An aspartate that follows a proline in a loop near the N-terminus was the most distinctive residue of the site, offering a charged hydrogen-bond acceptor beside a small nonpolar surface. It belonged to the target, a winged helix-turn-helix transcriptional regulator from Nocardioides, and the binder was a 116-residue nanobody. All structures and binding outcomes described here were computed, not measured.

Target sequence: MIKVQNISLDPDTRRAWKGQDEVALSRKEFDLVHALITRAGDIVTRDELMRDVWHTSFWTSSKTIDVHLGWVRRKLGDDSRRPHLITTIRGKGLRFEKSEPAA

Starting nanobody: EVQLVESGGGLVQAGGSLRLFCAASGFTVRYWDMAWLRQAPGKRREWVALISYTGIIDYADSVKDRFTISRDNAKNTVSLQMNSLKPEDTAIYFCARKIGSEYDLWGQGTQVTVSS

In silico complex, binder last:
């Protein structure tokens, strides 16, 4: 089980939790969180996410990432304007934060 | 209980080949980043090879083109094929499960000794 902050993910059972509460993630939502949380603290590029989650190296838009990120943020209690779990790094990619940002 | 057990180590002459195996229990290697590391006598443990859960493979420069990491999902194992072995490859080889920049599970290691 991978635990970062109050999020737990079990890749073997494909289950996820926010604290003690299980969170139902769709297949692509789970795959997105999995790719990010296993590399917590590192920037995962949009190219890597399209390859690893959507299984394509040929794409013209990564809007599907942003749509799924919005759903994931809502389900995990993250705020897109002031995220504490998943940060968008403009021009680079996404990062699952190891710990809440300092004040 | 999660566990990694390495096997396949031994004594081999320089220029020879050896195949290491890492058997996982208590979790499915398919869903994890897995790595081989090694520690030579008197030296720090160094990374050798990585296979990501999505199948992306990377090697340390010192072993590139000589070593091949692979994964057998049916047997729940990770392997390291080592060709053109050199005396400097002598080390204890460890299998490990990687999370971020760290390793959260280690095997006990298997000795590889390359004689000149």
């Amino acid at each position: 089980m991978i635990k970062v902050q109050n999020i737990s993910l079990d890749p073997d059972t494909r289950r996820a939790w926010k604290g003690q509460d299980e969170v139902a993630l769709s297949r692509k939502e789970f795959d997105l969180v999995h790719a990010l949380i296993t590399r917590a603290g590192d920037i995962v590029t949009r190219d890597e996410l399209m390859r690893d989650v959507w299984h394509t190296s040929f794409w013209t838009s990564s809007k599907t990432i942003d749509v799924h990120l919005g759903w994931v943020r809502r389900k995990l209690g993250d705020d897109s304007r002031r995220p504490h779990l998943i940060t968008t790094i403009r021009g680079k990619g996404l990062r699952f934060e190891k710990s809440e940002p300092a004040a | 209980e999660v566990q990694l057990v390495e096997s396949g180590g031994g004594l081999v002459q320089a220029g020879g080949s050896l195949r290491l195996f890492c058997a996982a229990s208590g979790f499915t290697v398919r869903y994890w980043d897995m790595a081989w590391l090694r520690q030579a006598p008197g030296k720090r443990r160094e990374w050798v090879a990585l296979i990501s859960y999505t199948g992306i493979i990377d090697y340390a420069d010192s072993v590139k083109d000589r070593f091949t990491i692979s994964r057998d999902n049916a047997k729940n194992t990770v392997s390291l094929q080592m060709n053109s072995l050199k005396p400097e490859d002598t080390a204890i080889y460890f299998c490990a499960r990687k999370i971020g920049s760290e390793y959260d599970l280690w095997g006990q290691g298997t000795q590889v000794t390359v004689s000149s």

Residues are numbered sequentially along each chain, without an antibody numbering scheme, and every substitution was made in the binder. In the starting model, CDR1 met that aspartate, D12, along with the target's P11, H34 and N-terminus. CDR2 lay along helical target residues from H34 to D52, and CDR3 reached the target's I2 and T38.

The first variant combined I56F with G100L and underperformed the starting design in silico. Binder I56 in CDR2 had rested against target R51, and G100 in CDR3 had formed a backbone-to-backbone hydrogen bond with target T38. The variant could not be placed reliably. Either larger side chain might have crowded the interface.

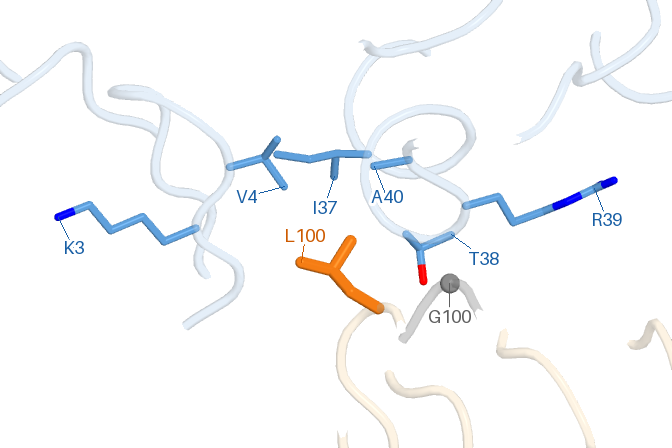
G100L near target I37, T38, R39 and A40, with the old side chain in gray, the new one in orange and target residues in blue. Each close-up shows one of several predicted models, with close polar atoms joined by dashes; the text follows the consensus of the predictions, so the two can differ.

With Y31W and D33T, both in CDR1, predicted affinity fell sharply. Binder Y31 had lain against target P11 and D12 while its backbone bonded to H34, whereas binder D33 only grazed target T38 and R39. No dependable pose emerged, and the bulkier ring could not be blamed separately from the lost charge.

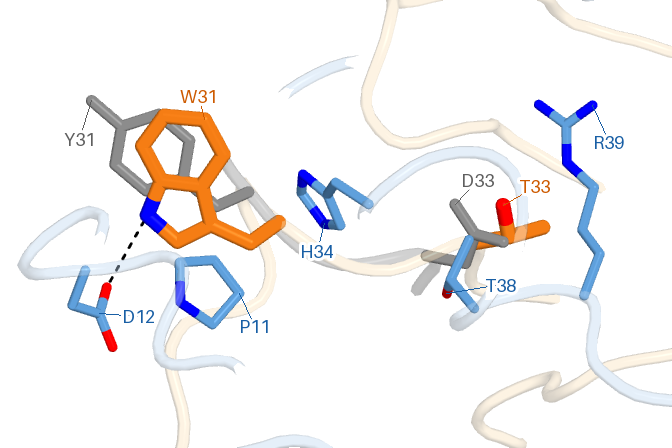
Y31W and D33T with target P11, D12, H34, T38 and R39.

W32V ranked worse. The CDR1 tryptophan had covered target M1, I2 and P11 and hydrogen-bonded to D12. Valine is probably too short to span that patch and has no side-chain donor, which may explain why the binding mode became uncertain.

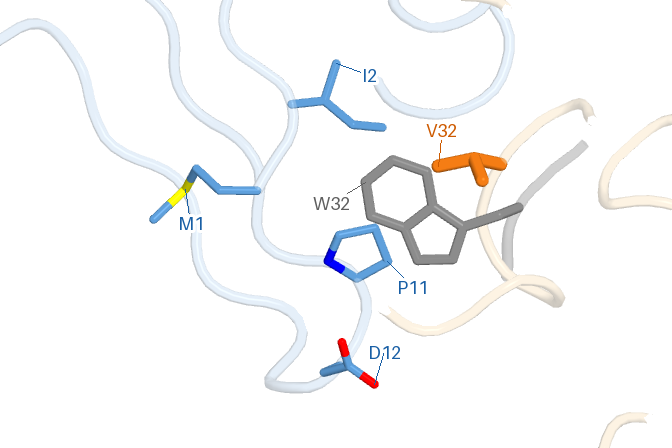
W32V beside target M1, I2, P11 and D12.

The modelled interface deteriorated greatly with T54H. This CDR2 threonine had sat against target D52 and hydrogen-bonded to it. Histidine can also donate a hydrogen bond, but the variant had no well-defined pose, suggesting that the ring was too large for the space.

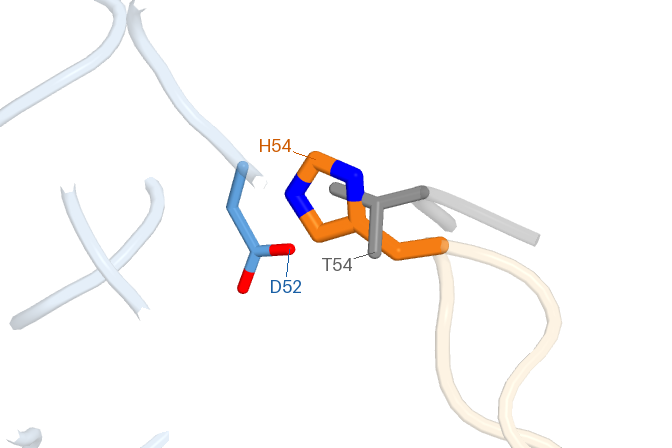
T54H next to target D52.

Together, F27R and T54R were predicted to weaken binding substantially. Binder F27 in CDR1 had only brushed target D12, while T54 had engaged target D52. Both arginines were thus introduced near acidic residues, yet the complex could not be modelled with confidence. Poor tolerance of bulk at position 54 would fit both replacements there, although F27R may have contributed.

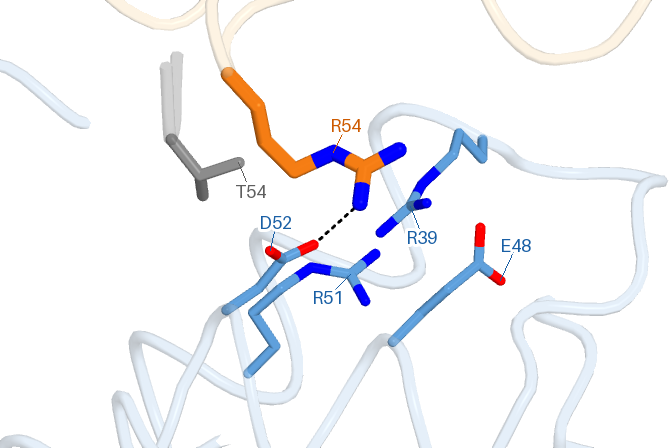
T54R among target R39, E48, R51 and D52.

The pairing of T28I and G100F ranked worse. Binder T28 in CDR1 had bonded to target D12 through both backbone and side chain, and isoleucine lacks the necessary hydroxyl. Phenylalanine added bulk where the glycine backbone had met target T38. Either could account for the unresolved pose.

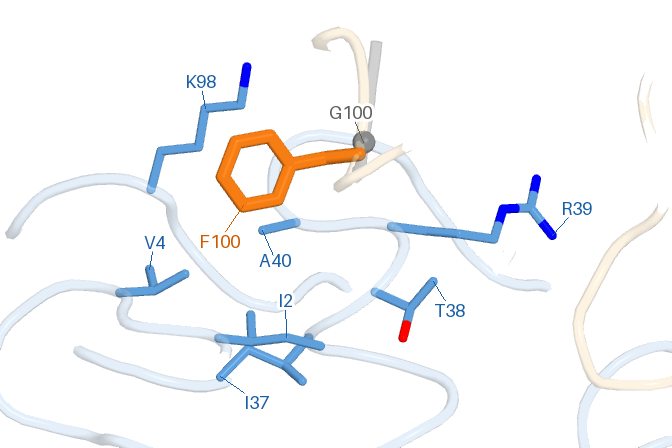
G100F near target I2, V4, I37, T38, R39, A40 and K98.

Y53K underperformed by a wide margin in silico. The CDR2 tyrosine had lain against target H34 and T38 and hydrogen-bonded to the backbone of A35. A flexible, charged lysine presumably could not replace a flat ring holding its donor in a fixed position, and no credible pose was found.

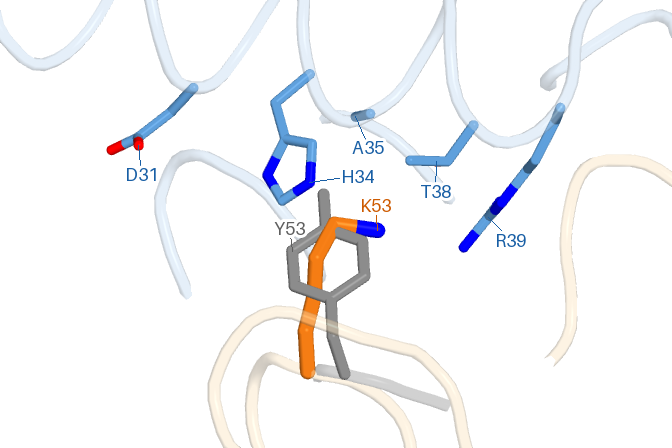
Y53K with target D31, H34, A35, T38 and R39.

I56S left predicted affinity essentially unchanged and was not retained. Serine gave up the isoleucine's contact with target R51 without finding a stable partner, and binder T54 lost its hydrogen bond to target D52. Neither interaction therefore appeared essential.

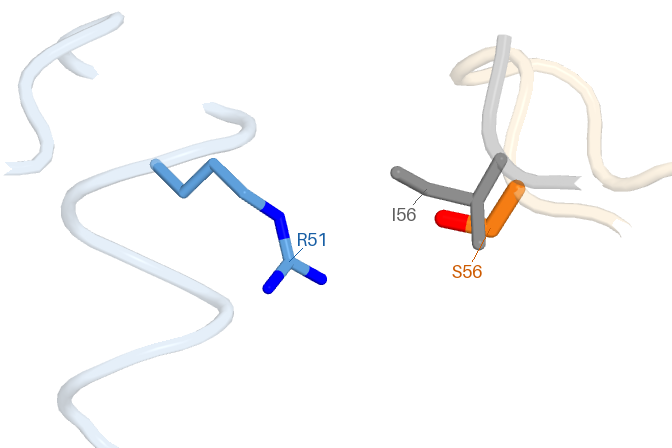
I56S beside target R51.

D33E ranked far worse. The binder's aspartate had made only marginal contact with target T38 and R39, yet lengthening it by one methylene left the pose undetermined. The contacts did not explain so large an effect, but keeping the negative charge was evidently insufficient.

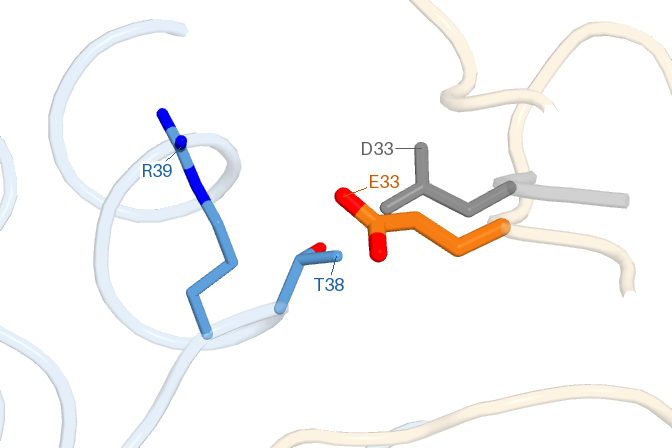
D33E near target T38 and R39.

Predicted affinity dropped steeply with Y53F. Phenylalanine kept the ring that had met target H34 and T38 but lacked the hydroxyl that had bonded to the A35 backbone. No reliable pose remained, which pointed to that hydrogen bond as an anchor.

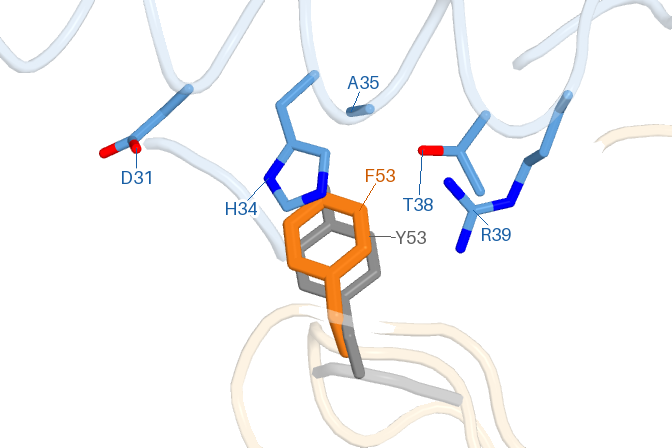
Y53F with target D31, H34, A35, T38 and R39.

Y53S, too, was predicted to weaken binding greatly. Serine offered a hydroxyl, but probably too near the main chain to reach target A35, and had no ring to set against H34 and T38. With the placement again uncertain, the three replacements suggested that ring and hydroxyl were needed together.

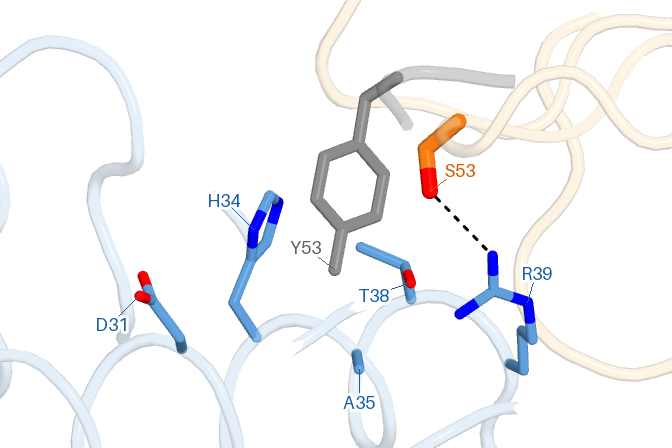
Y53S with target D31, H34, A35, T38 and R39.

T28S combined with Y31V far outperformed the starting design in silico and became the best design so far. Binder S28 kept the backbone hydrogen bond to target D12 but not the side-chain one. V31 preserved the tyrosine's contacts with target P11 and D12 and its backbone bond to H34. No new contact explained the gain. Smaller side chains may have let CDR1 settle more comfortably, but neither substitution could be credited alone.

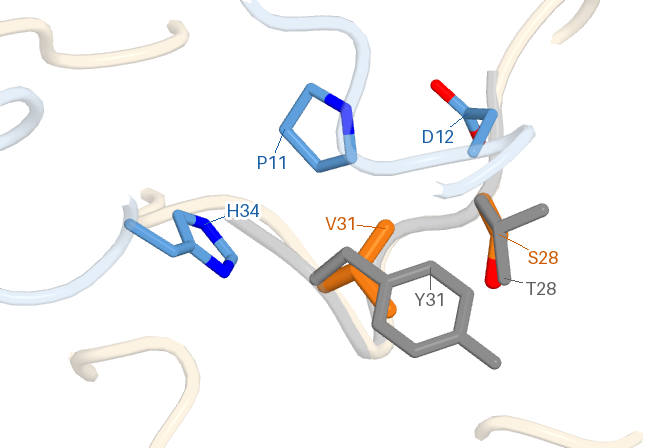
T28S and Y31V beside target P11, D12 and H34.

On this background W32Y improved the modelled interface, and it was carried forward. Tyrosine stayed against target I2 and P11, giving up the tryptophan's nonpolar contact with M1 and its bond to D12 for a hydrogen bond to the M1 backbone. Elsewhere, binder S28 gained a side-chain bond to D12, and binder D33 and Y53 closed against target T38 and A35, respectively. Considered alongside W32V, this suggested that the patch suited an aromatic ring bearing a donor, with tyrosine fitting more snugly.

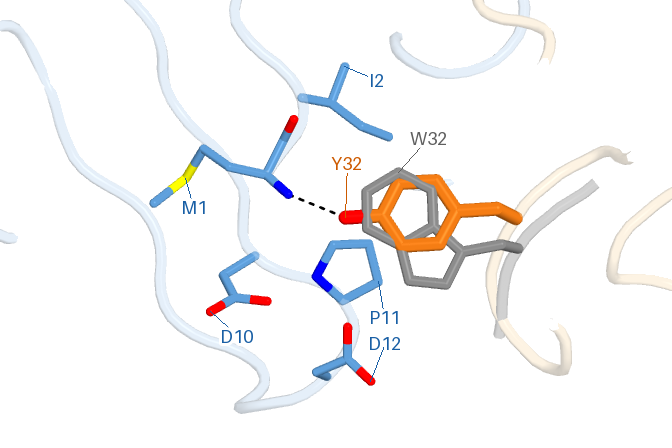
W32Y among target M1, I2, D10, P11 and D12.

S52R raised predicted affinity and was added to the best design so far. The CDR2 serine had scarcely reached target R39, whereas arginine lay against it, bringing two positive charges close together. Arginines can stack through their flat guanidinium groups, and the added contact may have outweighed the repulsion.

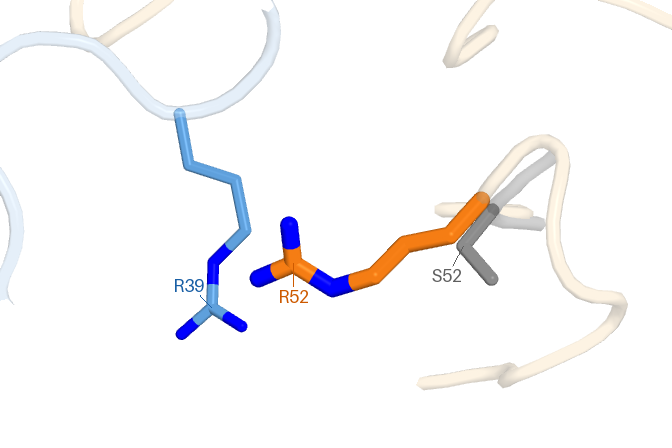
S52R next to target R39.

D33L ranked far worse than the best design so far. Leucine rested against target T38, where the aspartate had been at the margin of T38 and R39, but binder V31 lost contact with target D12 and Y53 its close fit against A35. As with D33E, the result suggested that a short acidic side chain helped to position the neighboring loops.

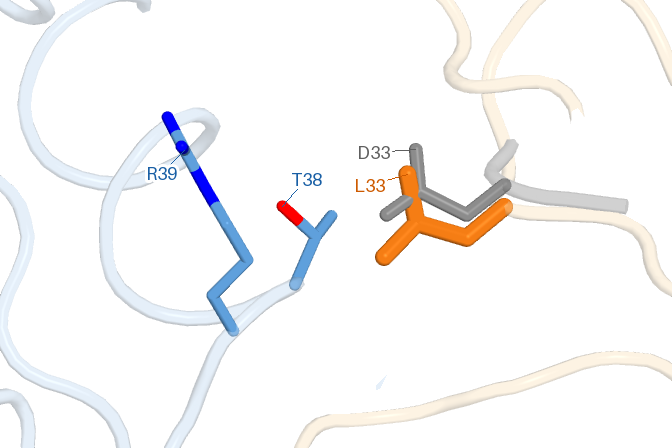
D33L near target T38 and R39.

With R52E the modelled interface deteriorated severely. Glutamate might have been expected to pair with target R39, but it lost the arginine's contact and formed no lasting replacement. The pose shifted, and binder V31 no longer touched target D12. Since both serine and glutamate fared worse than arginine, reach and shape seemed to matter more here than opposite charge.

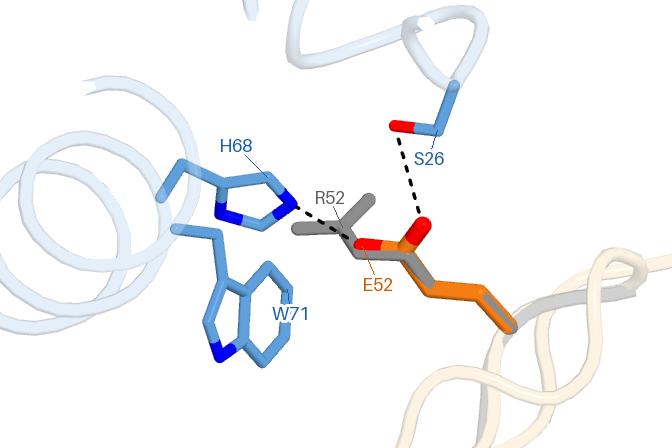
R52E with target S26, H68 and W71, the previous binder superposed on the new pose.

F27M ranked about level with the best design so far and was not adopted. Methionine, like phenylalanine, only skimmed target D12, consistent with a peripheral position that accepted either hydrophobic residue.

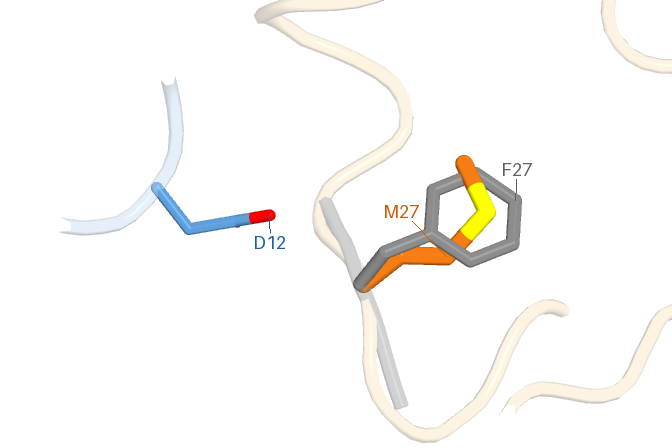
F27M near target D12.

V31S made no appreciable difference to predicted affinity, so valine was kept. Serine maintained the contact with target P11 and the backbone bond to H34, and replaced valine's close contact with D12 by a hydrogen bond. Binder S28 meanwhile lost its side-chain bond to D12, so one donor appeared simply to take over from another.

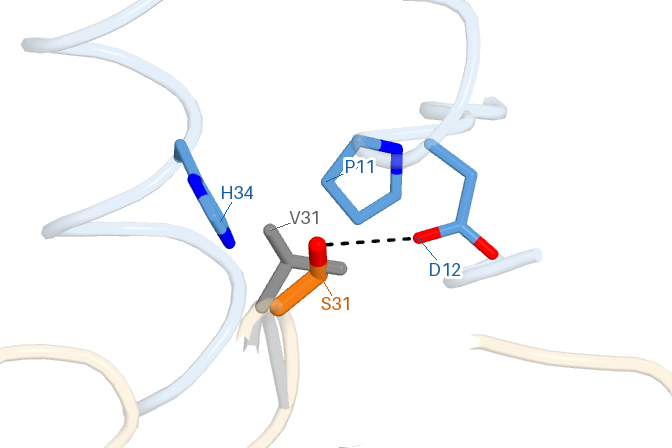
V31S beside target P11, D12 and H34.

The best design overall carried T28S, Y31V, W32Y and S52R. It ranked far better than the starting nanobody, and its interface was predicted with confidence.

Final nanobody: EVQLVESGGGLVQAGGSLRLFCAASGFSVRVYDMAWLRQAPGKRREWVALIRYTGIIDYADSVKDRFTISRDNAKNTVSLQMNSLKPEDTAIYFCARKIGSEYDLWGQGTQVTVSS

In this model, binder S101 hydrogen-bonded to target K98 and binder E102 formed a salt bridge with it. Binder T54 touched target D52 without a hydrogen bond, and I56 was no longer among the contacts.

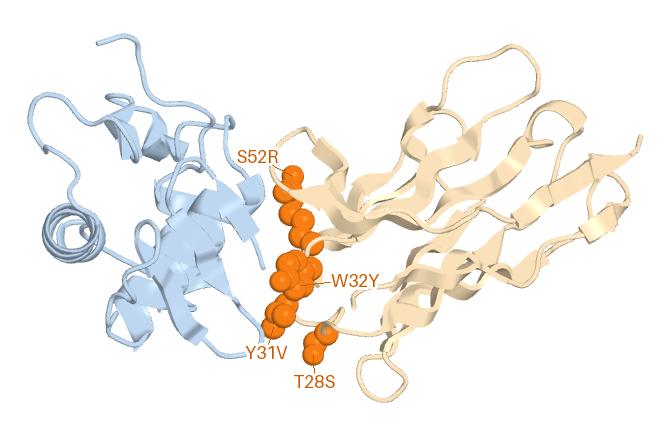
The final complex, with the target in pale blue, the binder in pale orange and side chains that differ from the start as orange spheres.

Taken together, the predictions favored a compact CDR1 around target P11 and D12, with serine at binder position 28 bonding to D12 and a small residue, valine or serine, at 31. They favored tyrosine at 32, covering target I2 and P11 and bonding to the M1 backbone. Along the helical face they favored tyrosine at binder position 53, with both ring and hydroxyl, arginine at 52 against target R39, the short aspartate at 33 and the small threonine at 54. In CDR3, I99 against target I2, G100 at T38 and the polar pair at K98 completed the interface, although none was varied alone. Positions 27 and 56 tolerated methionine and serine, respectively. The models argued against valine at 32, lengthening or neutralizing D33, replacing Y53, enlarging T54 and, less certainly, enlarging G100. They also argued against choosing residues by charge alone, since glutamate at binder position 52 fared far worse than arginine despite the positive target residue nearby.